Researcher: The target is an ABM domain-containing protein from Fusobacteriaceae: MILIIAKALVKDESLELFKREALELVKNSRGEDGCIEYSVYEDQEKSSVMTFVEKWEDRAAIEKHEGTEFFKEKIGRLISYSENIEITLNSEVL

The starting antibody Fv, numbered sequentially along each chain: VH: QVQLVETGGGLVQPGGSLRLSCEASEISLFFQLMTWVRQAPGKGLEWVSLILDDVLTVLSDSLKGRFTVSRDNSKNTMNLEMNSLRAGDTAVYYCARRTLYIGENRFVWGQGTTVTVSS VL: AIQLTQSPSSLSASVGDRVTITCQATHDIRNFLNWYQQKPGKAPKLLIYDASKLQTGVPSRFSGSGFGTTFTFTISSLQPEDIATYFCHQYSVLYWIFGPGTKVEIK

Predicted complex (target, then binder):
């Protein structure tokens, strides 16, 4: 199981557009094979900081997700609304 | 190990055109922030453009209308089309990659290709 | 737009000396700052990433510190092979800005 944390610093003027596109990405991603969790959160102190929390069964599921035309379209727009995006891949500690 | 190799540099007259290519080895350019950076003789580094796949391109404001950045997925290359070249475009052009994923070796640079614009 | 300045623009020091270079940003860039070494005719070489993290394979005499708008790069004991120009680089936004560079020479 792989946890992805993606943080976006969203341009103030694009925050509403970002949220709309992000919610569409969340809704469609939840239906994909190997997607365990997919959600987006707004930082309580800096509303321009948006965090995606994703859980995937394995790396193959992530690669398939990132290869879809839907993801490519959405991620392109989300990045264009952002000053920066940073992503971590995380393994469970047992 | 990711390596970037630039090609296409050379001597060109003012008003001419050149096409630079950056080829990646060991990894697909998919979902990688690819960047052109240039350095004029004796000067600092200047950002030229970035591209992410076929969905996001940004050029430096001073170069819009003359330069275009693109990708060729079949060749795993990023390209820089340079038109209406001027003496001020004389520089070493580097391609560079930044990952969106945090980790080691996020920033990889090519060795550069030299463009000389002279009459 | 974010701008970076460096001080000094050049310096000359003896082998074994401690060398310190400062980079200033016009905006809060948190820790999204790298330090590069560049020798004539070569591509930039990453030394320090994320303000303070030493790149694998880089000698431990190189270090970095800072957060926000002010950053410091240090060579604890200058070696002859350290003659180069040193640049800071911000990546807190998608476009990149580089410092103007600091030339380091041996007396």
């Amino acid at each position: 199981m792989i946890l992805i944390i993606a943080k976006a610093l969203v341009k103030d003027e694009s925050l509403e557009l970002f949220k709309r596109e992000a919610l569409e990405l969340v809704k469609n991603s939840r239906g994909e094979d190997g997607c365990i969790e997919y959600s987006v959160y707004e930082d309580q102190e800096k509303s321009s900081v948006m965090t995606f929390v994703e859980k995937w069964e394995d790396r193959a599921a992530i690669e398939k997700h990132e290869g879809t035309e839907f993801f490519k379209e959405k991620i392109g727009r989300l990045i264009s609304y952002s000053e920066n995006i940073e992503i971590t891949l995380n393994s469970e500690v047992l | 190990q990711v390596q970037l190799v630039e090609t296409g540099g050379g001597l060109v007259q003012p008003g001419g055109s050149l096409r630079l290519s950056c080829e990646a080895s060991e990894i697909s350019l998919f979902f990688q922030l690819m960047t052109w950076v240039r350095q004029a003789p004796g000067k600092g580094l200047e950002w030229v453009s970035l591209i992410l796949d076929d969905v996001l391109t940004v050029l430096s404001d001073s170069l819009k209308g003359r330069f275009t950045v693109s990708r060729d997925n079949s060749k795993n290359t990023m390209n820089l089309e340079m038109n209406s070249l001027r003496a001020g475009d004389t520089a070493v052009y580097y391609c560079a990659r930044r990952t969106l994923y945090i980790g080691e070796n996020r920033f990889v640079w090519g060795q550069g290709t030299t463009v000389t614009v002279s009459s | 737009a974010i701008q970076l300045t460096q001080s000094p623009s050049s310096l000359s020091a003896s082998v074994g000396d401690r060398v310190t270079i400062t980079c200033q940003a016009t905006h809060d860039i948190r820790n999204f700052l790298n330090w590069y070494q560049q020798k004539p005719g070569k591509a930039p070489k990453l030394l320090i990433y994320d303000a303070s993290k030493l790149q694998t394979g880089v000698p431990s005499r190189f270090s970095g510190s800072g957060f926000g708008t002010t950053f410091t790069f240090t060579i604890s004991s200058l070696q002859p092979e350290d003659i180069a120009t040193y640049f800071c680089h911000q990546y807190s936004v998608l476009y990149w800005i580089f410092g103007p560079g600091t030339k380091v020479e041996i007396k």

All structures and binding effects here are computed, not measured.

The first trial changes VH L to F at position 29 and Y to M at 101. What happens?

Modeller: The pair is predicted to improve binding and becomes the current lead. VH F29, in CDR-H1, brushes target R59, where leucine had no steady contact. VH M101, in CDR-H3, keeps tyrosine's packing on target I87 and L89 but loses its hydrogen bond to E66. Neither mutation can be credited alone.

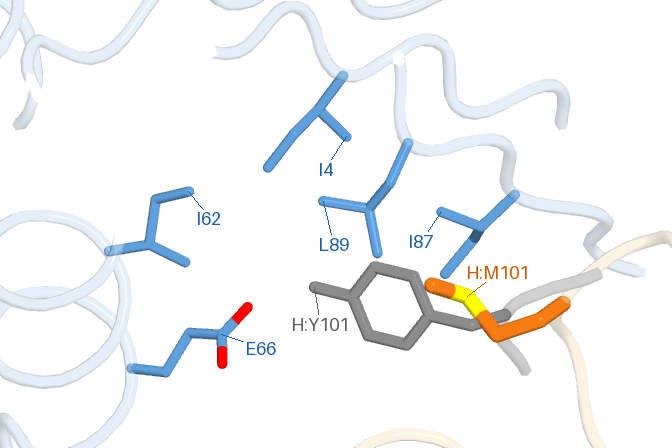
VH Y to M at 101 near target E66, I87 and L89, with old side chain gray, new orange and target blue. The close-ups each come from a single predicted structure, whose polar contacts are dashed; the text goes by what most predictions agree on, which may be fewer bonds.

Researcher: What about VH I to K at 102, with VL R to Y at 30?

Modeller: That is predicted to bind more weakly. Lysine keeps the backbone hydrogen bond to target I87 but loses packing on E86. In CDR-L1, tyrosine still touches target L9 and removes a positive charge near K46, yet VL Y91 loses its hold on target N84.

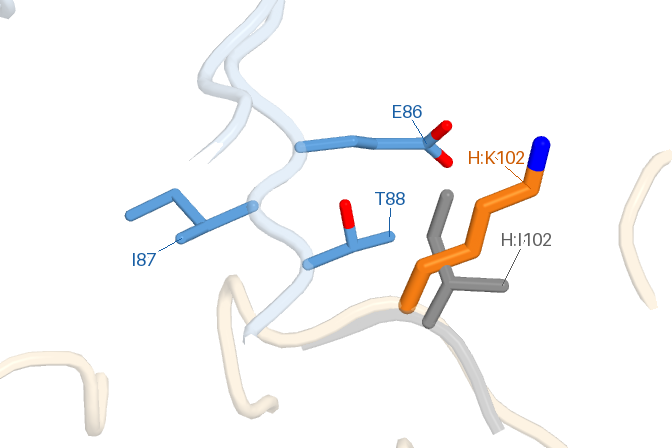
VH I to K at 102 beside target E86, I87 and T88.

Researcher: And VH M back to Y at 101, with VL F to Y at 32?

Modeller: This is expected to be a stronger binder and becomes the current lead. VH 101 still packs on target I87 and L89, and VL 32 on target L9 and N84, so the contacts don't explain the gain.

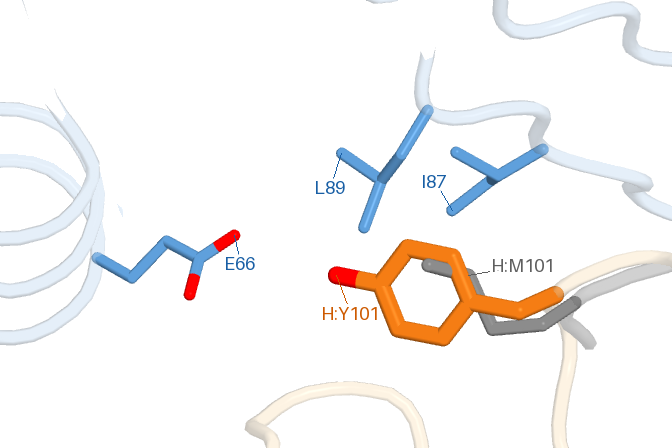
VH M to Y at 101 near target E66, I87 and L89.

Researcher: Next, VH F to L at 31 and Y to D at 101?

Modeller: Binding is predicted to be much weaker. Leucine keeps target I75 but loses F71 and I87, while aspartate only grazes I87 and leaves L89. A smaller side chain and a charge probably both suit this hydrophobic patch poorly.

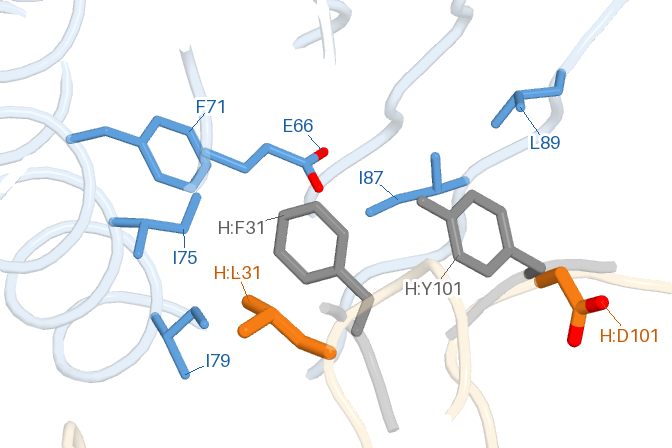
VH F to L at 31 and Y to D at 101 near target F71, I75, I87 and L89.

Researcher: VH R to M at 98, with VL S to I at 92?

Modeller: They are predicted to impair binding greatly. Arginine hydrogen-bonds to target N84 and the I85 backbone, whereas methionine, lacking side-chain donors, makes no steady contact. Isoleucine, in CDR-L3, adds packing on target L9 and a backbone bond to N84, apparently too little to compensate.

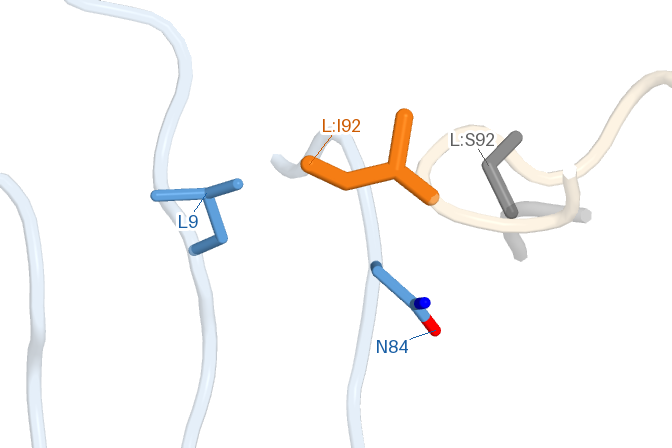
VL S to I at 92 near target L9 and N84, with the old binder laid onto the new pose.

Researcher: How do VH F to I at 31 and VL R to F at 30 fare?

Modeller: Expect a weaker binder. Isoleucine holds the target's helical F71 and I75 but misses I87 on the strand, suggesting the ring's reach matters. VL F30 touches target L9, as arginine does.

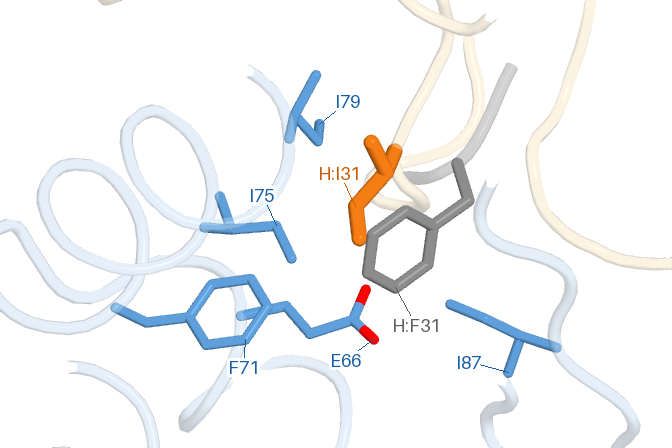
VH F to I at 31 near target F71, I75 and I87.

Researcher: VH D to N at 53, with VL Y to G at 32?

Modeller: This variant is predicted to bind more weakly. Neutral asparagine gives up a CDR-H2 salt bridge to target K72, and glycine has no side chain to cover target L9 and N84.

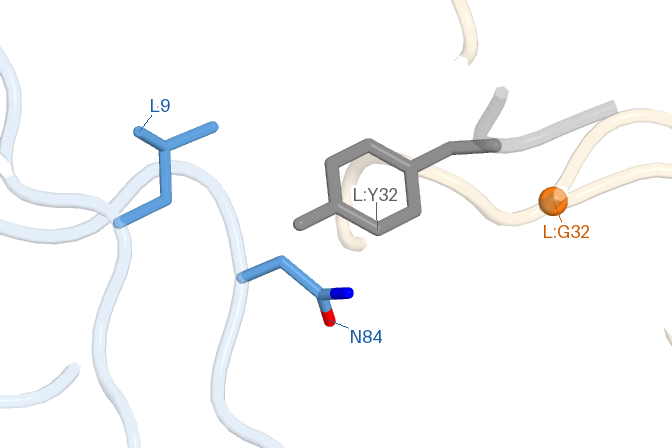
VL Y to G at 32 near target L9 and N84.

Researcher: What of VH D to E at 54 and L to H at 100?

Modeller: A far weaker binder is expected, with no reliable pose to inspect. In the current lead, VH D54 pairs with target K72, and VH L100 packs on target I85 and I87. Polar histidine may fit those isoleucines badly.

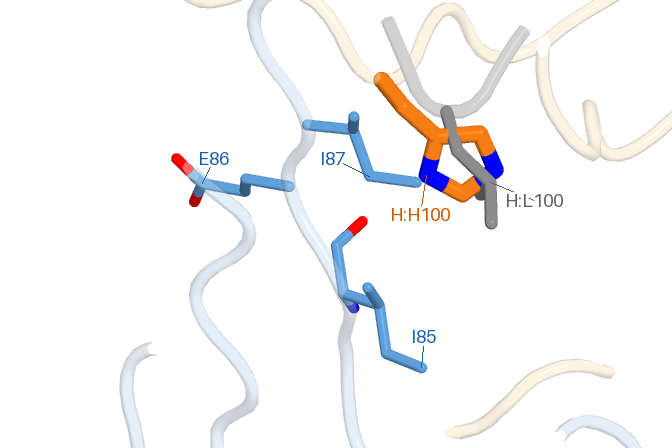
VH L to H at 100 near target I85, E86 and I87.

Researcher: VH I to K at 102 again, now with VL Y to F at 32?

Modeller: Together they are predicted to impair binding severely. Lysine loses target T88, and phenylalanine shifts from target L9 and N84 to E86. Both lysine variants fare poorly despite the acidic E86 nearby, though each carries a second mutation.

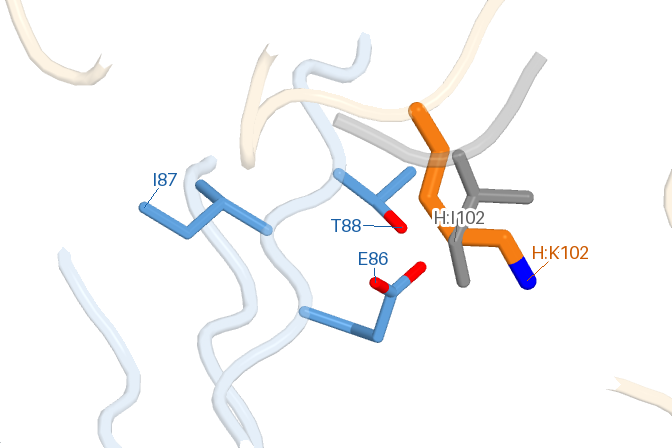
VH I to K at 102 beside target E86, I87 and T88.

Researcher: And VH F to R at 29, with L to P at 100?

Modeller: Predicted binding is far weaker, and the pose is uncertain. Arginine could repel target R59, which phenylalanine touches. Proline lacks an amide hydrogen, so it may disrupt leucine's backbone pairing with target I87.

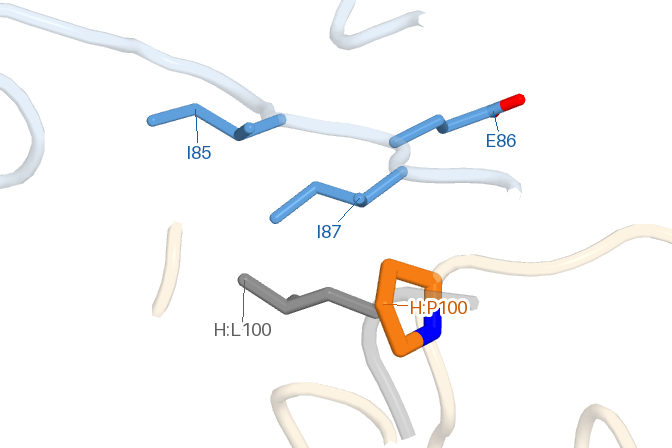
VH L to P at 100 near target I85, E86 and I87.

Researcher: In VL, Y to L at 32 and S to Q at 92?

Modeller: The result is expected to be a weaker binder. Glutamine makes a backbone bond to target N84, which serine only skims. Leucine, however, loses target L9 and scarcely reaches N84, perhaps for want of a broad ring.

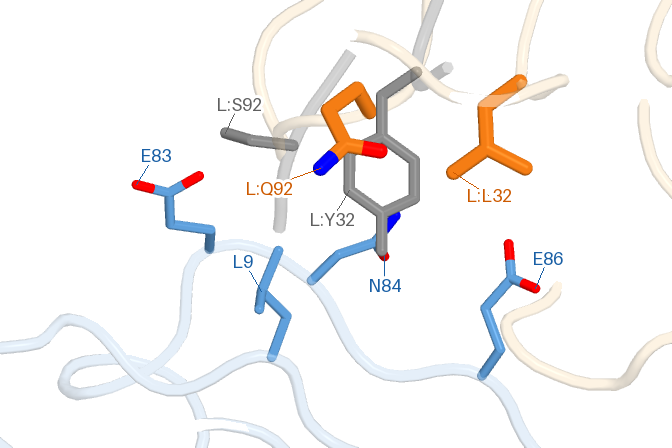
VL Y to L at 32 and S to Q at 92 near target L9 and N84.

Researcher: VH I to M at 102, with VL Y to W at 32?

Modeller: Predicted binding is about unchanged, so the current lead stays. Methionine preserves isoleucine's contacts with target E86, I87 and T88. Tryptophan keeps target L9 and N84 and adds E83, though VL Y91 loses its backbone bond to N84.

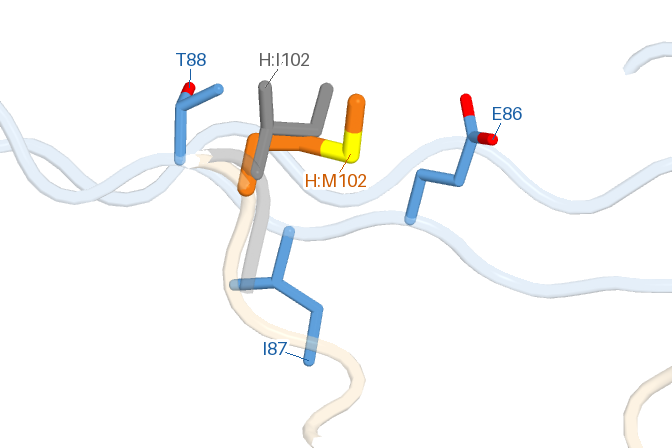
VH I to M at 102 beside target E86, I87 and T88.

Researcher: VH D to N at 53 again, with VL V to I at 93?

Modeller: This is predicted to bind about as tightly, and isn't kept. Isoleucine retains target I79, I85 and the backbone bond to E83, while losing S82 and N84. VH 53 again loses its salt bridge, hinting that glycine caused the earlier drop.

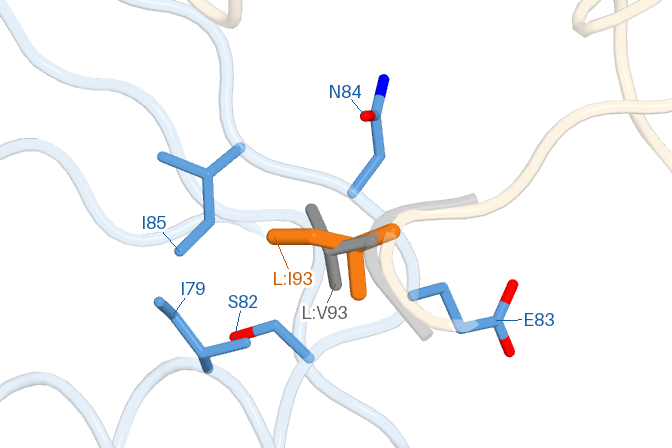
VL V to I at 93 near target I79, E83 and I85.

Researcher: VH L to G at 100, with VL S to Q at 92?

Modeller: It is predicted to bind far more weakly, without a dependable pose. Glycine removes the side chain that covers target I85 and I87 and may loosen the loop. Glutamine's share is unclear.

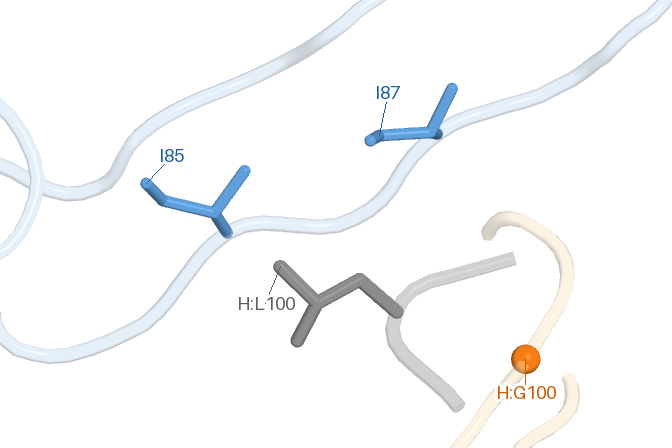
VH L to G at 100 near target I85 and I87, with the variant laid onto the earlier pose.

Researcher: VH F to E at 30, with VL R to W at 30?

Modeller: These are predicted to impair binding. Glutamate abandons packing on target E66, F71, K72 and I75, and brings a like charge near E66. Tryptophan adds target K46 and V49, seemingly without offsetting that.

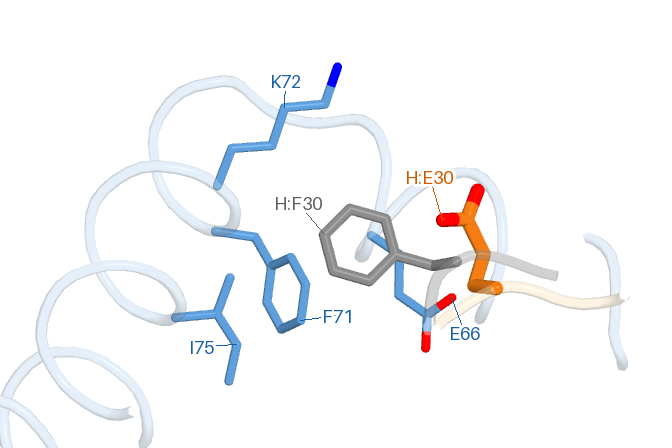
VH F to E at 30 near target E66, F71, K72 and I75.

Researcher: Which design is best overall?

Modeller: The third trial's, predicted to bind much more tightly than the start. It carries VH L to F at 29 and VL F to Y at 32: VH: QVQLVETGGGLVQPGGSLRLSCEASEISFFFQLMTWVRQAPGKGLEWVSLILDDVLTVLSDSLKGRFTVSRDNSKNTMNLEMNSLRAGDTAVYYCARRTLYIGENRFVWGQGTTVTVSS VL: AIQLTQSPSSLSASVGDRVTITCQATHDIRNYLNWYQQKPGKAPKLLIYDASKLQTGVPSRFSGSGFGTTFTFTISSLQPEDIATYFCHQYSVLYWIFGPGTKVEIK

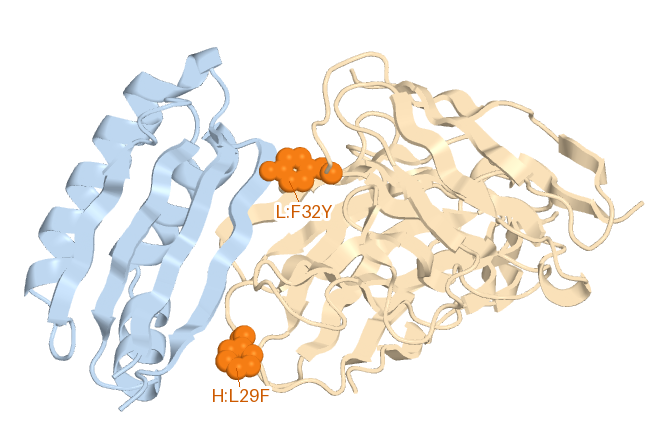
The final complex, target pale blue and binder pale orange, with changed side chains as orange spheres.

Researcher: What does this target want from a binder?

Modeller: The predictions favor aromatics at VH 30, 31 and 101 over the target's F71, I75, I87 and L89. Along its E83 to T88 strand, they favor backbone pairing from VH 100, VH 102 and VL 93, with leucine, isoleucine or methionine, and valine or isoleucine respectively. They also favor arginine at VH 98 and tyrosine or tryptophan at VL 32, both facing target N84.

Since mutations come in pairs, individual blame is tentative, but the predictions argue against charges at VH 30, 101 and 102, smaller residues at VH 31 and VL 32, and histidine, proline or glycine at VH 100.